# A minibinder interface on a bacterial serine protease

A leucine set just after a run of aspartates in a surface loop is the most distinctive residue of this site on a serine protease from a Gammaproteobacteria bacterium. The starting design is a 94-residue helical minibinder. Structures and effects on binding are all computed, not measured.

Target sequence: MQLTGSGTGFVVSAEGHILTNHHVIDSCARQTFQIRGNAAVDATVLSSNAATDLALLSADISTTPATFSGTQSVRLGDEVIVFGFPLAGDLSSQGNLTNGIVSALSGLDDDLSRLQMTAQIQPGNSGGPVMNRSGEIMGVVVETANDEFFREQRGTDVQNLNFAIRDYIATSFLETNNINYETSAGESADQSIADIAEAAQQFTGIIMCYR

Starting binder: QKLSETEKQFIKFLKYFLKLFKKYGFPKKIQKELEKLIKKFEKKGLSLKEIKKILQKFIKKIMKIDKNNPKAEDLAELIRGFLKYLEFQIPENQ

Co-folded model of the target and the binder:
């Protein structure tokens, strides 16, 4: 089997369930998940949904899972923090953190399942966590087909067209699959961005796709 | 009748969902049912509890009519996500 792509995923349950994008894994004969500092493990696709662009994996891993935000009042200008592994095959990378703000409350064509943000996203970030200032999940990164779309249209800079799947889409998907995920009580103290990144390293990993 | 900001958002979602039915090529029968729902909502409004019930029944209809269409489950999951959003917009007494 040959390495053909990569993305980011994150652990959402104590049982070792991993959330990522559908498009990261939909063509893979085999996929692995690796949190930095650990060995890569095989992951099994439990469920995948092209309309939401979400996929659920299971792997033999034990780590503190991500906690989802207990609030649903995302607003323009709210801070976002993104962590993931933007470069496939760069084994020296410890992950990449970017931040920004919510810049639109929908995706293209008023796609209400998504939001737009100013945080810079690379293809390998797809499937990774979007976190608030308390380090809680507020969305899932979608590297847009728009990077390829804008490249094909030539001359369009995609630096400011970065999207995330809304947290309620992700938690609905987990509930449909009977996954026990953690949600905060709704009021959480802000953390430093450095502390958020350090915590994210414990539940976020590289997904490698083999065909 | 004057629609709340929450009601305006639900109409926007339903119209977006209609676009998806057209994009994915779902039967025109289902598209027309959604159009009727949008029209009914715009004309007289519906309580959030009524909207929830209507959408839950619509999920069942989608799955029944196109049970072997992978796009049916995909779209049903989007509606489930919207229902979850709706739960956060409704007070505990619903």
């Amino acid at each position: 089997m040959q390495l053909t792509g990569s993305g980011t995923g994150f652990v959402v349950s104590a049982e070792g369930h991993i959330l990522t994008n559908h498009h990261v894994i939909d063509s893979c004969a085999r996929q692995t998940f690796q949190i930095r500092g650990n060995a890569a493990v095989d992951a099994t696709v439990l469920s995948s949904n092209a309309a939401t662009d979400l996929a659920l994996l299971s792997a033999d891993i034990s780590t503190t899972p991500a906690t989802f935000s207990g609030t649903q009042s995302v607003r323009l200008g709210d801070e976002v923090i993104v962590f993931g592994f933007p470069l496939a095959g760069d084994l020296s990378s410890q992950g990449n953190l970017t931040n920004g703000i919510v810049s639109a409350l929908s995706g293209l064509d008023d796609d209400l399942s998504r939001l737009q943000m100013t945080a810079q996203i690379q293809p390998g970030n797809s499937g990774g966590p979007v976190m608030n200032r308390s380090g809680e999940i507020m969305g899932v990164v979608v590297e847009t087909a728009n990077d390829e779309f804008f490249r094909e249209q030539r001359g369009t800079d995609v630096q400011n067209l970065n999207f995330a799947i809304r947290d309620y889409i992700a938690t609905s998907f987990l509930e449909t699959n009977n996954i026990n995920y953690e949600t905060s009580a709704g009021e959480s103290a802000d953390q430093s961005i450095a502390d958020i990144a350090e915590a994210a390293q414990q539940f976020t990993g590289i997904i490698m796709c083999y065909r | 009748q004057k629609l709340s900001e929450t009601e305006k958002q639900f109409i926007k979602f339903l119209k977006y969902f209609l676009k998806l039915f057209k994009k994915y090529g779902f039967p025109k029968k289902i598209q027309k049912e959604l159009e009727k729902l949008i029209k009914k909502f715009e004309k007289k409004g519906l309580s959030l509890k009524e909207i929830k019930k209507i959408l839950q029944k619509f999920i069942k209809k989608i799955m029944k009519i196109d049970k072997n269409n992978p796009k049916a489950e995909d779209l049903a999951e989007l509606i489930r996500g919207f229902l979850k959003y709706l739960e956060f917009q409704i007070p505990e007494n619903q």

Binder helix 1 initially meets the target's D110–L112 loop, while helix 4 lies along the target helix bearing Y168, S172 and F173. Each trial makes substitutions in the running best binder.

## Helix 4 against the target helix

In trial 1, K52→L/M63→K/E77→I/Y85→E seems to enhance predicted affinity. Binder I77 gives up the glutamate's side-chain hydrogen bonds but packs against target S172, F173 and T176, a partly nonpolar patch that plausibly suits an uncharged residue. Binder E85 keeps the contact with target Y168 and adds a hydrogen bond to target S73. Positions 52 and 63, in helix 3, make no steady contact. No substitution is isolated, and all four carry forward.

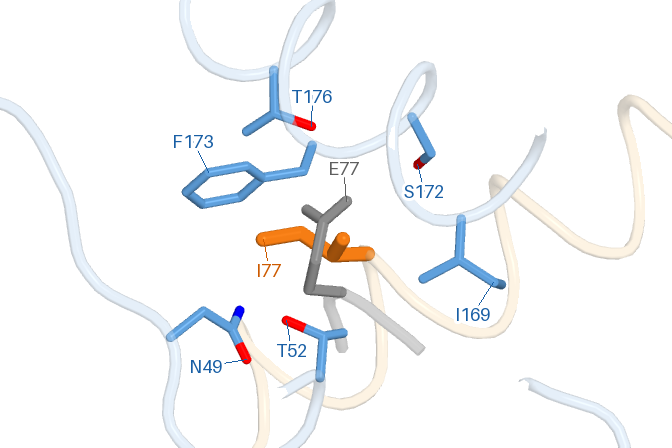
E77→I near target S172, F173 and T176, with the old side chain gray, the new one orange and target residues blue. Only one of the repeated predictions is pictured each time, with dashes for its possible hydrogen bonds; the text goes by what most predictions agree on, which may be fewer bonds.

Relative to the running best, I77→M/E85→W (trial 2) is predicted to bind far worse. Binder M77 reaches target T52 but leaves T176, while W85 still touches target Y168 but loses the hydrogen bond to S73. Either loss could matter.

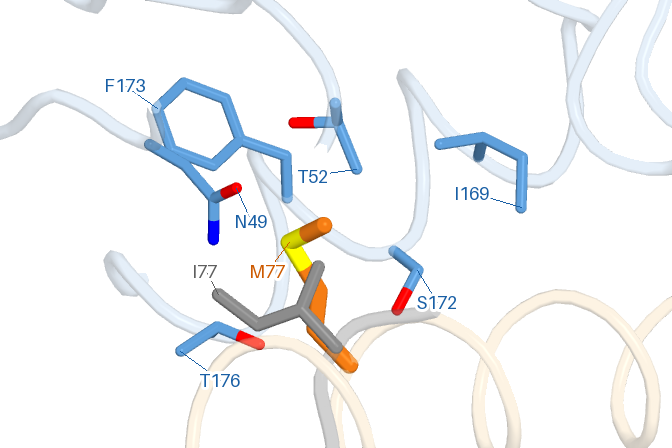
I77→M near target T52, S172, F173 and T176.

## The loops flanking the target helix

For F13→M/Y16→S/E73→D/D74→E (trial 3), predicted binding deteriorates sharply, and the model cannot place the binder reliably. Previously, binder F13 and Y16 cover target L112, with Y16 hydrogen-bonded to target D111. Binder D74 bonds to target N49, and E73 only grazes target T176. Serine may be too short to cover the leucine, but the cause is unresolved.

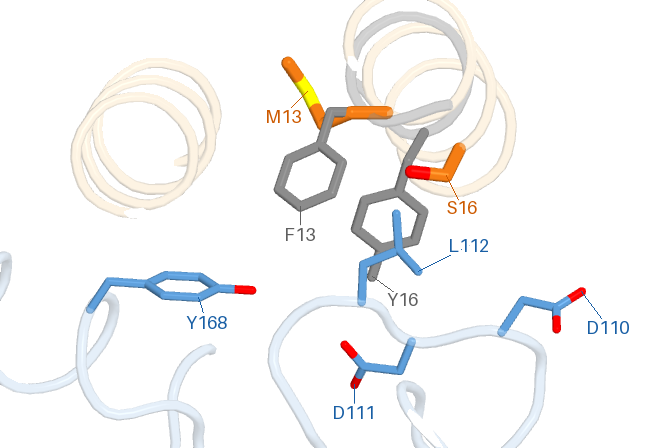
Y16→S/F13→M near target D110, D111 and L112, with the variant laid onto the earlier design's pose.

In trial 4, F88→T/Q89→Y seems to diminish predicted affinity. Binder F88 rests on target T71 and Q72, whereas Q89 only brushes target S73. Neither replacement holds a steady contact, which suggests that threonine lacks the reach needed at position 88.

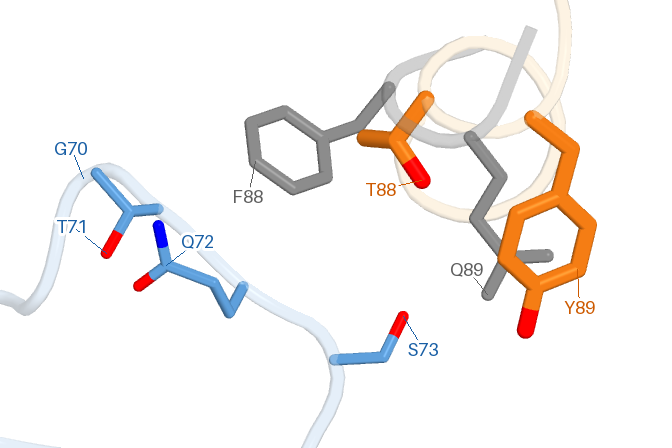
F88→T/Q89→Y beside target G70, T71, Q72 and S73.

Relative to the running best, F13→L/Y16→H/D74→E/F82→W (trial 5) is expected to bind far worse, with no dependable binding mode. The set again alters the residues facing target L112 and N49. It also enlarges binder F82, which sits among target L112, S113, Y168 and I169, where an indole may not fit.

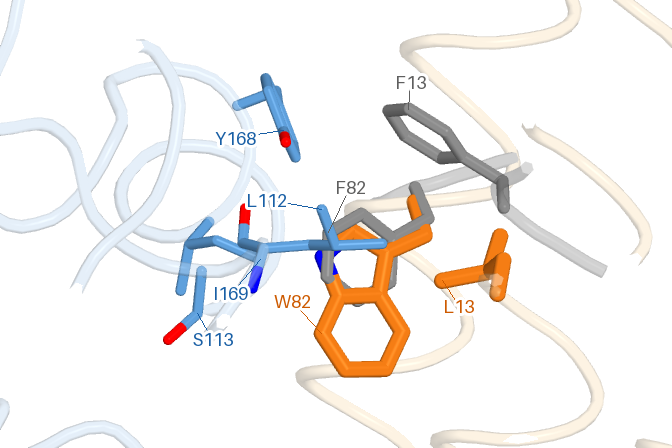
F82→W/F13→L near target L112, S113, Y168 and I169.

For D74→S/F88→R (trial 6), predicted binding improves. Binder S74 keeps the hydrogen bond to target N49 but sheds the aspartate's packing. Binder R88 preserves the packing on target T71 and Q72, adding a hydrogen bond to the S69 backbone and a salt bridge to D167. A long chain with a positive tip appears well matched to this polar corner, although its effect is not separated from that of S74. Both substitutions carry forward.

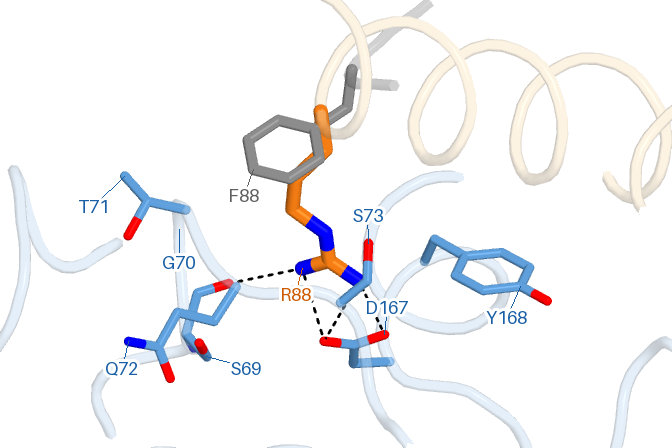
F88→R near target S69, T71, Q72 and D167.

## The surroundings of target Y168

In trial 7, Y16→D/I77→M/F82→Y/E85→Q seems to diminish predicted affinity greatly, leaving the complex without a reliable arrangement. Binder D16 would bring negative charge to the target's acidic loop, and Y82 would add a hydroxyl near target L112 and Y168. The set also alters the binder's contacts with target F173 and S73, so no single cause stands out.

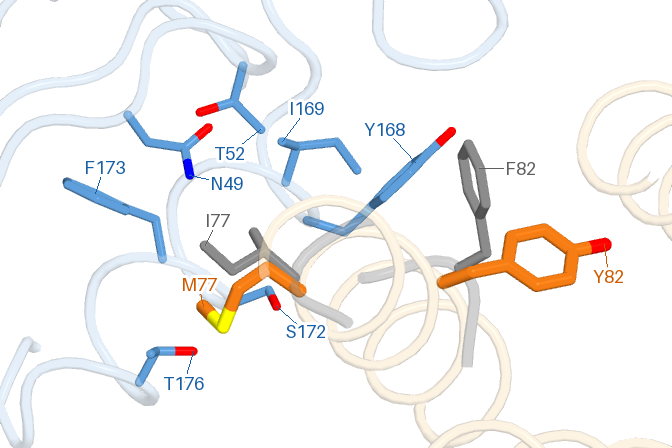
I77→M/F82→Y near target Y168, I169, S172 and F173, with the variant laid onto the earlier design's pose.

Relative to the running best, F82→W/R88→L (trial 8) is predicted to bind much more weakly. Binder W82 keeps target Y168 but loses L112 and S113. Binder L88 only skims target G70, forfeiting the arginine's packing, hydrogen bond and salt bridge. Both changes plausibly contribute.

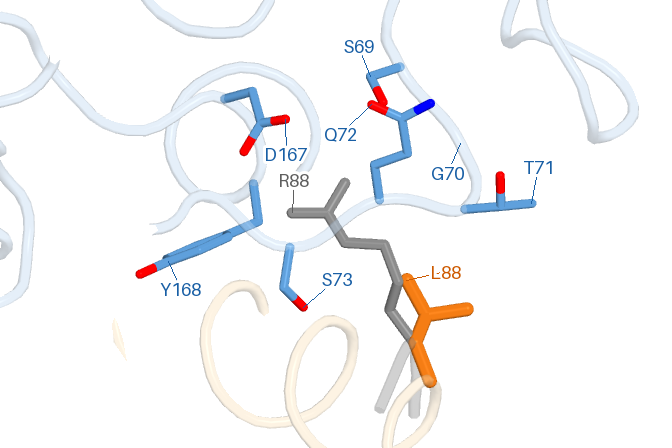
R88→L near target S69, G70, Q72 and D167.

For Y16→E/R80→Y/E85→I/R88→Y (trial 9), modelled binding deteriorates steeply, and the binder's placement becomes uncertain. The original side chains hydrogen-bond to target D111, T176, S73 and S69, respectively. Binder E16 may be repelled by the acidic loop, and Y88 cannot form a salt bridge with target D167.

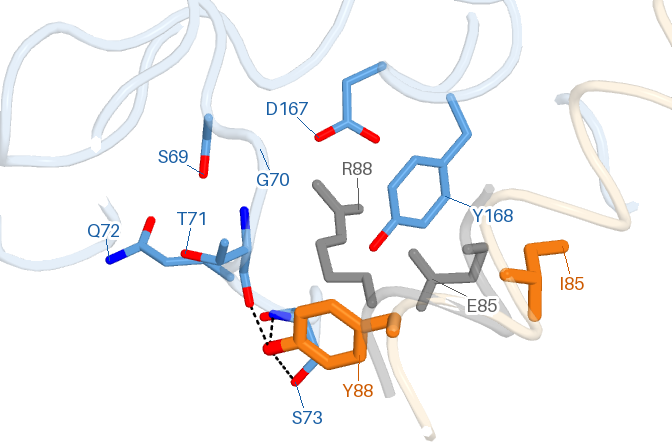
R88→Y/E85→I near target S69, S73, D167 and Y168.

## The rim of the site and the center of helix 4

In trial 10, S74→A/I77→L seems to leave predicted affinity intact. Binder L77 reproduces the isoleucine's contacts with target S172, F173 and T176. Binder A74 loses the hydrogen bond to target N49, but the backbone of binder P70 gains one, perhaps compensating. The running best keeps S74 and I77.

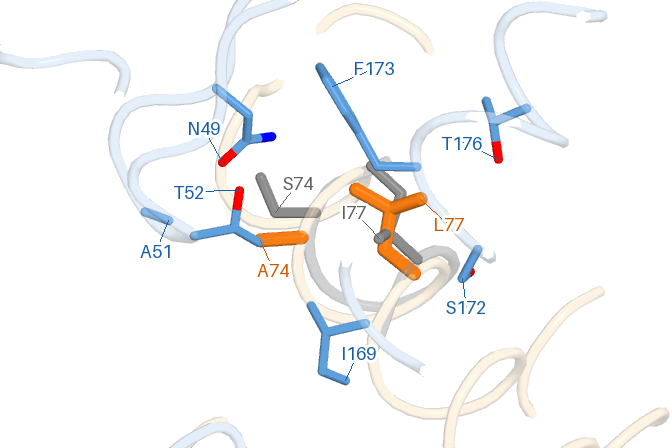
I77→L/S74→A near target N49, S172, F173 and T176.

Relative to the running best, K19→N/Q89→S (trial 11) is predicted to bind about the same. Binder N19 loses the lysine's hydrogen bond to the backbone of target D109, and position 89 still only grazes target S73. Both positions appear peripheral, and neither substitution is kept.

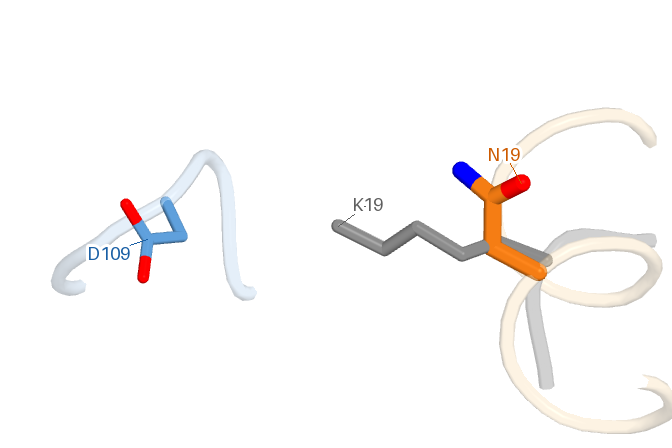
K19→N beside target D109.

For E73→P/G81→R (trial 12), predicted binding deteriorates severely, with no trustworthy docking. Binder G81 lies against target Y168, I169 and S172 with only slight contact. An arginine there probably obstructs the close approach of the helices, though proline at 73 could also distort helix 4.

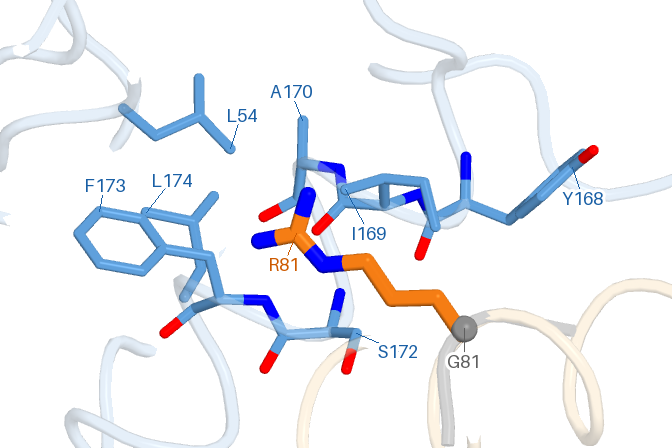
G81→R near target Y168, I169 and S172, with the variant laid onto the earlier design's pose.

## The acidic loop and the target helix's polar edge

In trial 13, K12→Y/Y16→R seems to enhance predicted affinity. Binder Y12 packs on target L112, as the lysine did, and adds a hydrogen bond to target D110. Binder R16 trades the tyrosine's hydrogen bond to target D111 for a salt bridge to D110 while still touching L112. Together they appear to suit both the loop's charge and its leucine, despite some lost packing by binder L78 and K84. The pair carries forward.

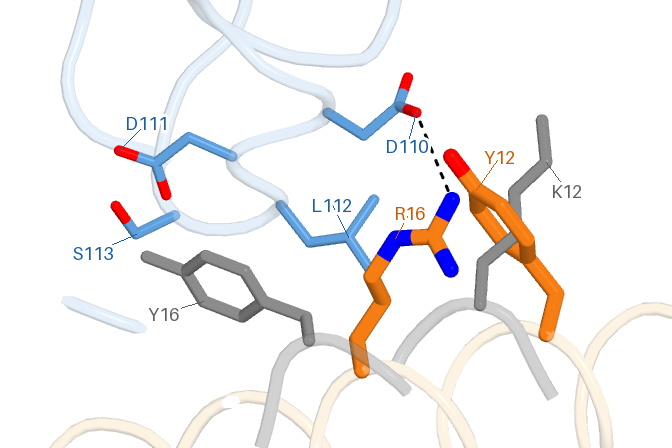
Y16→R/K12→Y near target D110, D111 and L112.

Relative to the running best, Y12→R/K84→I (trial 14) is expected to bind far worse. Binder R12 holds no steady contact with target D110 or L112, so positive charge alone appears insufficient there. Binder I84 packs on target Y168 and S172 but gives up the salt bridge to E175. Binder F82 and R88 also lose some packing.

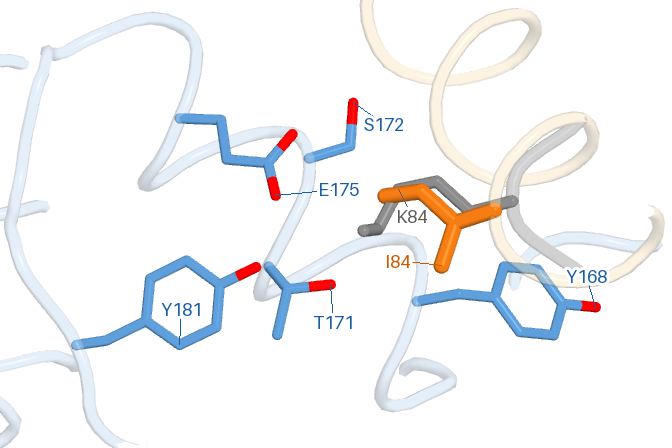
K84→I near target Y168, S172 and E175.

For F13→M/R80→N (trial 15), predicted binding deteriorates. Binder M13 still packs on target L112, and N80 exchanges the arginine's hydrogen bond to target T176 for bonds to S172 and E175. Binder F82 loses target I169, while binder L78 gains it. These shifts do not clearly explain the decline.

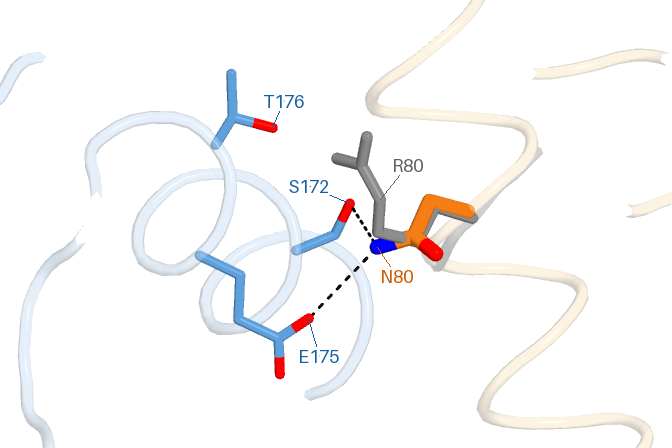
R80→N near target S172, E175 and T176.

## What the target wants from a binder

The overall best design comes from trial 13 and carries K12→Y/Y16→R/K52→L/M63→K/D74→S/E77→I/Y85→E/F88→R. It is predicted to bind far better than the start, with a confidently modelled interface.

Final binder: QKLSETEKQFIYFLKRFLKLFKKYGFPKKIQKELEKLIKKFEKKGLSLKEILKILQKFIKKIKKIDKNNPKAESLAILIRGFLKELERQIPENQ

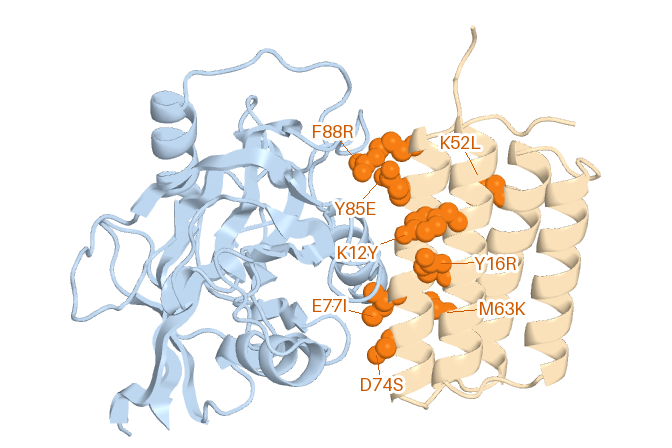
The whole final complex, with the target pale blue, the binder pale orange and side chains that differ from the start as orange spheres.

The predictions favor a nonpolar core ringed by complementary polar groups, although every preference is inferred from combined substitutions. The core uses binder F13 on target L112, F82 between target L112 and Y168, and isoleucine or leucine at 77 against target F173. Glycine at 81 leaves room for the target helix, and serine or alanine serves at 74.

Around this core, the predictions favor binder Y12 and R16 at target D110, K84 at E175 and R88 at D167, with R80 and E85 hydrogen-bonding to target T176 and S73. Binder positions 19 and 89 appear more tolerant.

The changes to avoid are those that recur in, or plausibly explain, poorer predictions: short or acidic residues at 16, methionine at 13 or 77, glutamate at 74, bulk at 81, aromatics larger than phenylalanine at 82, and removal of the charges at 84, 85 and 88.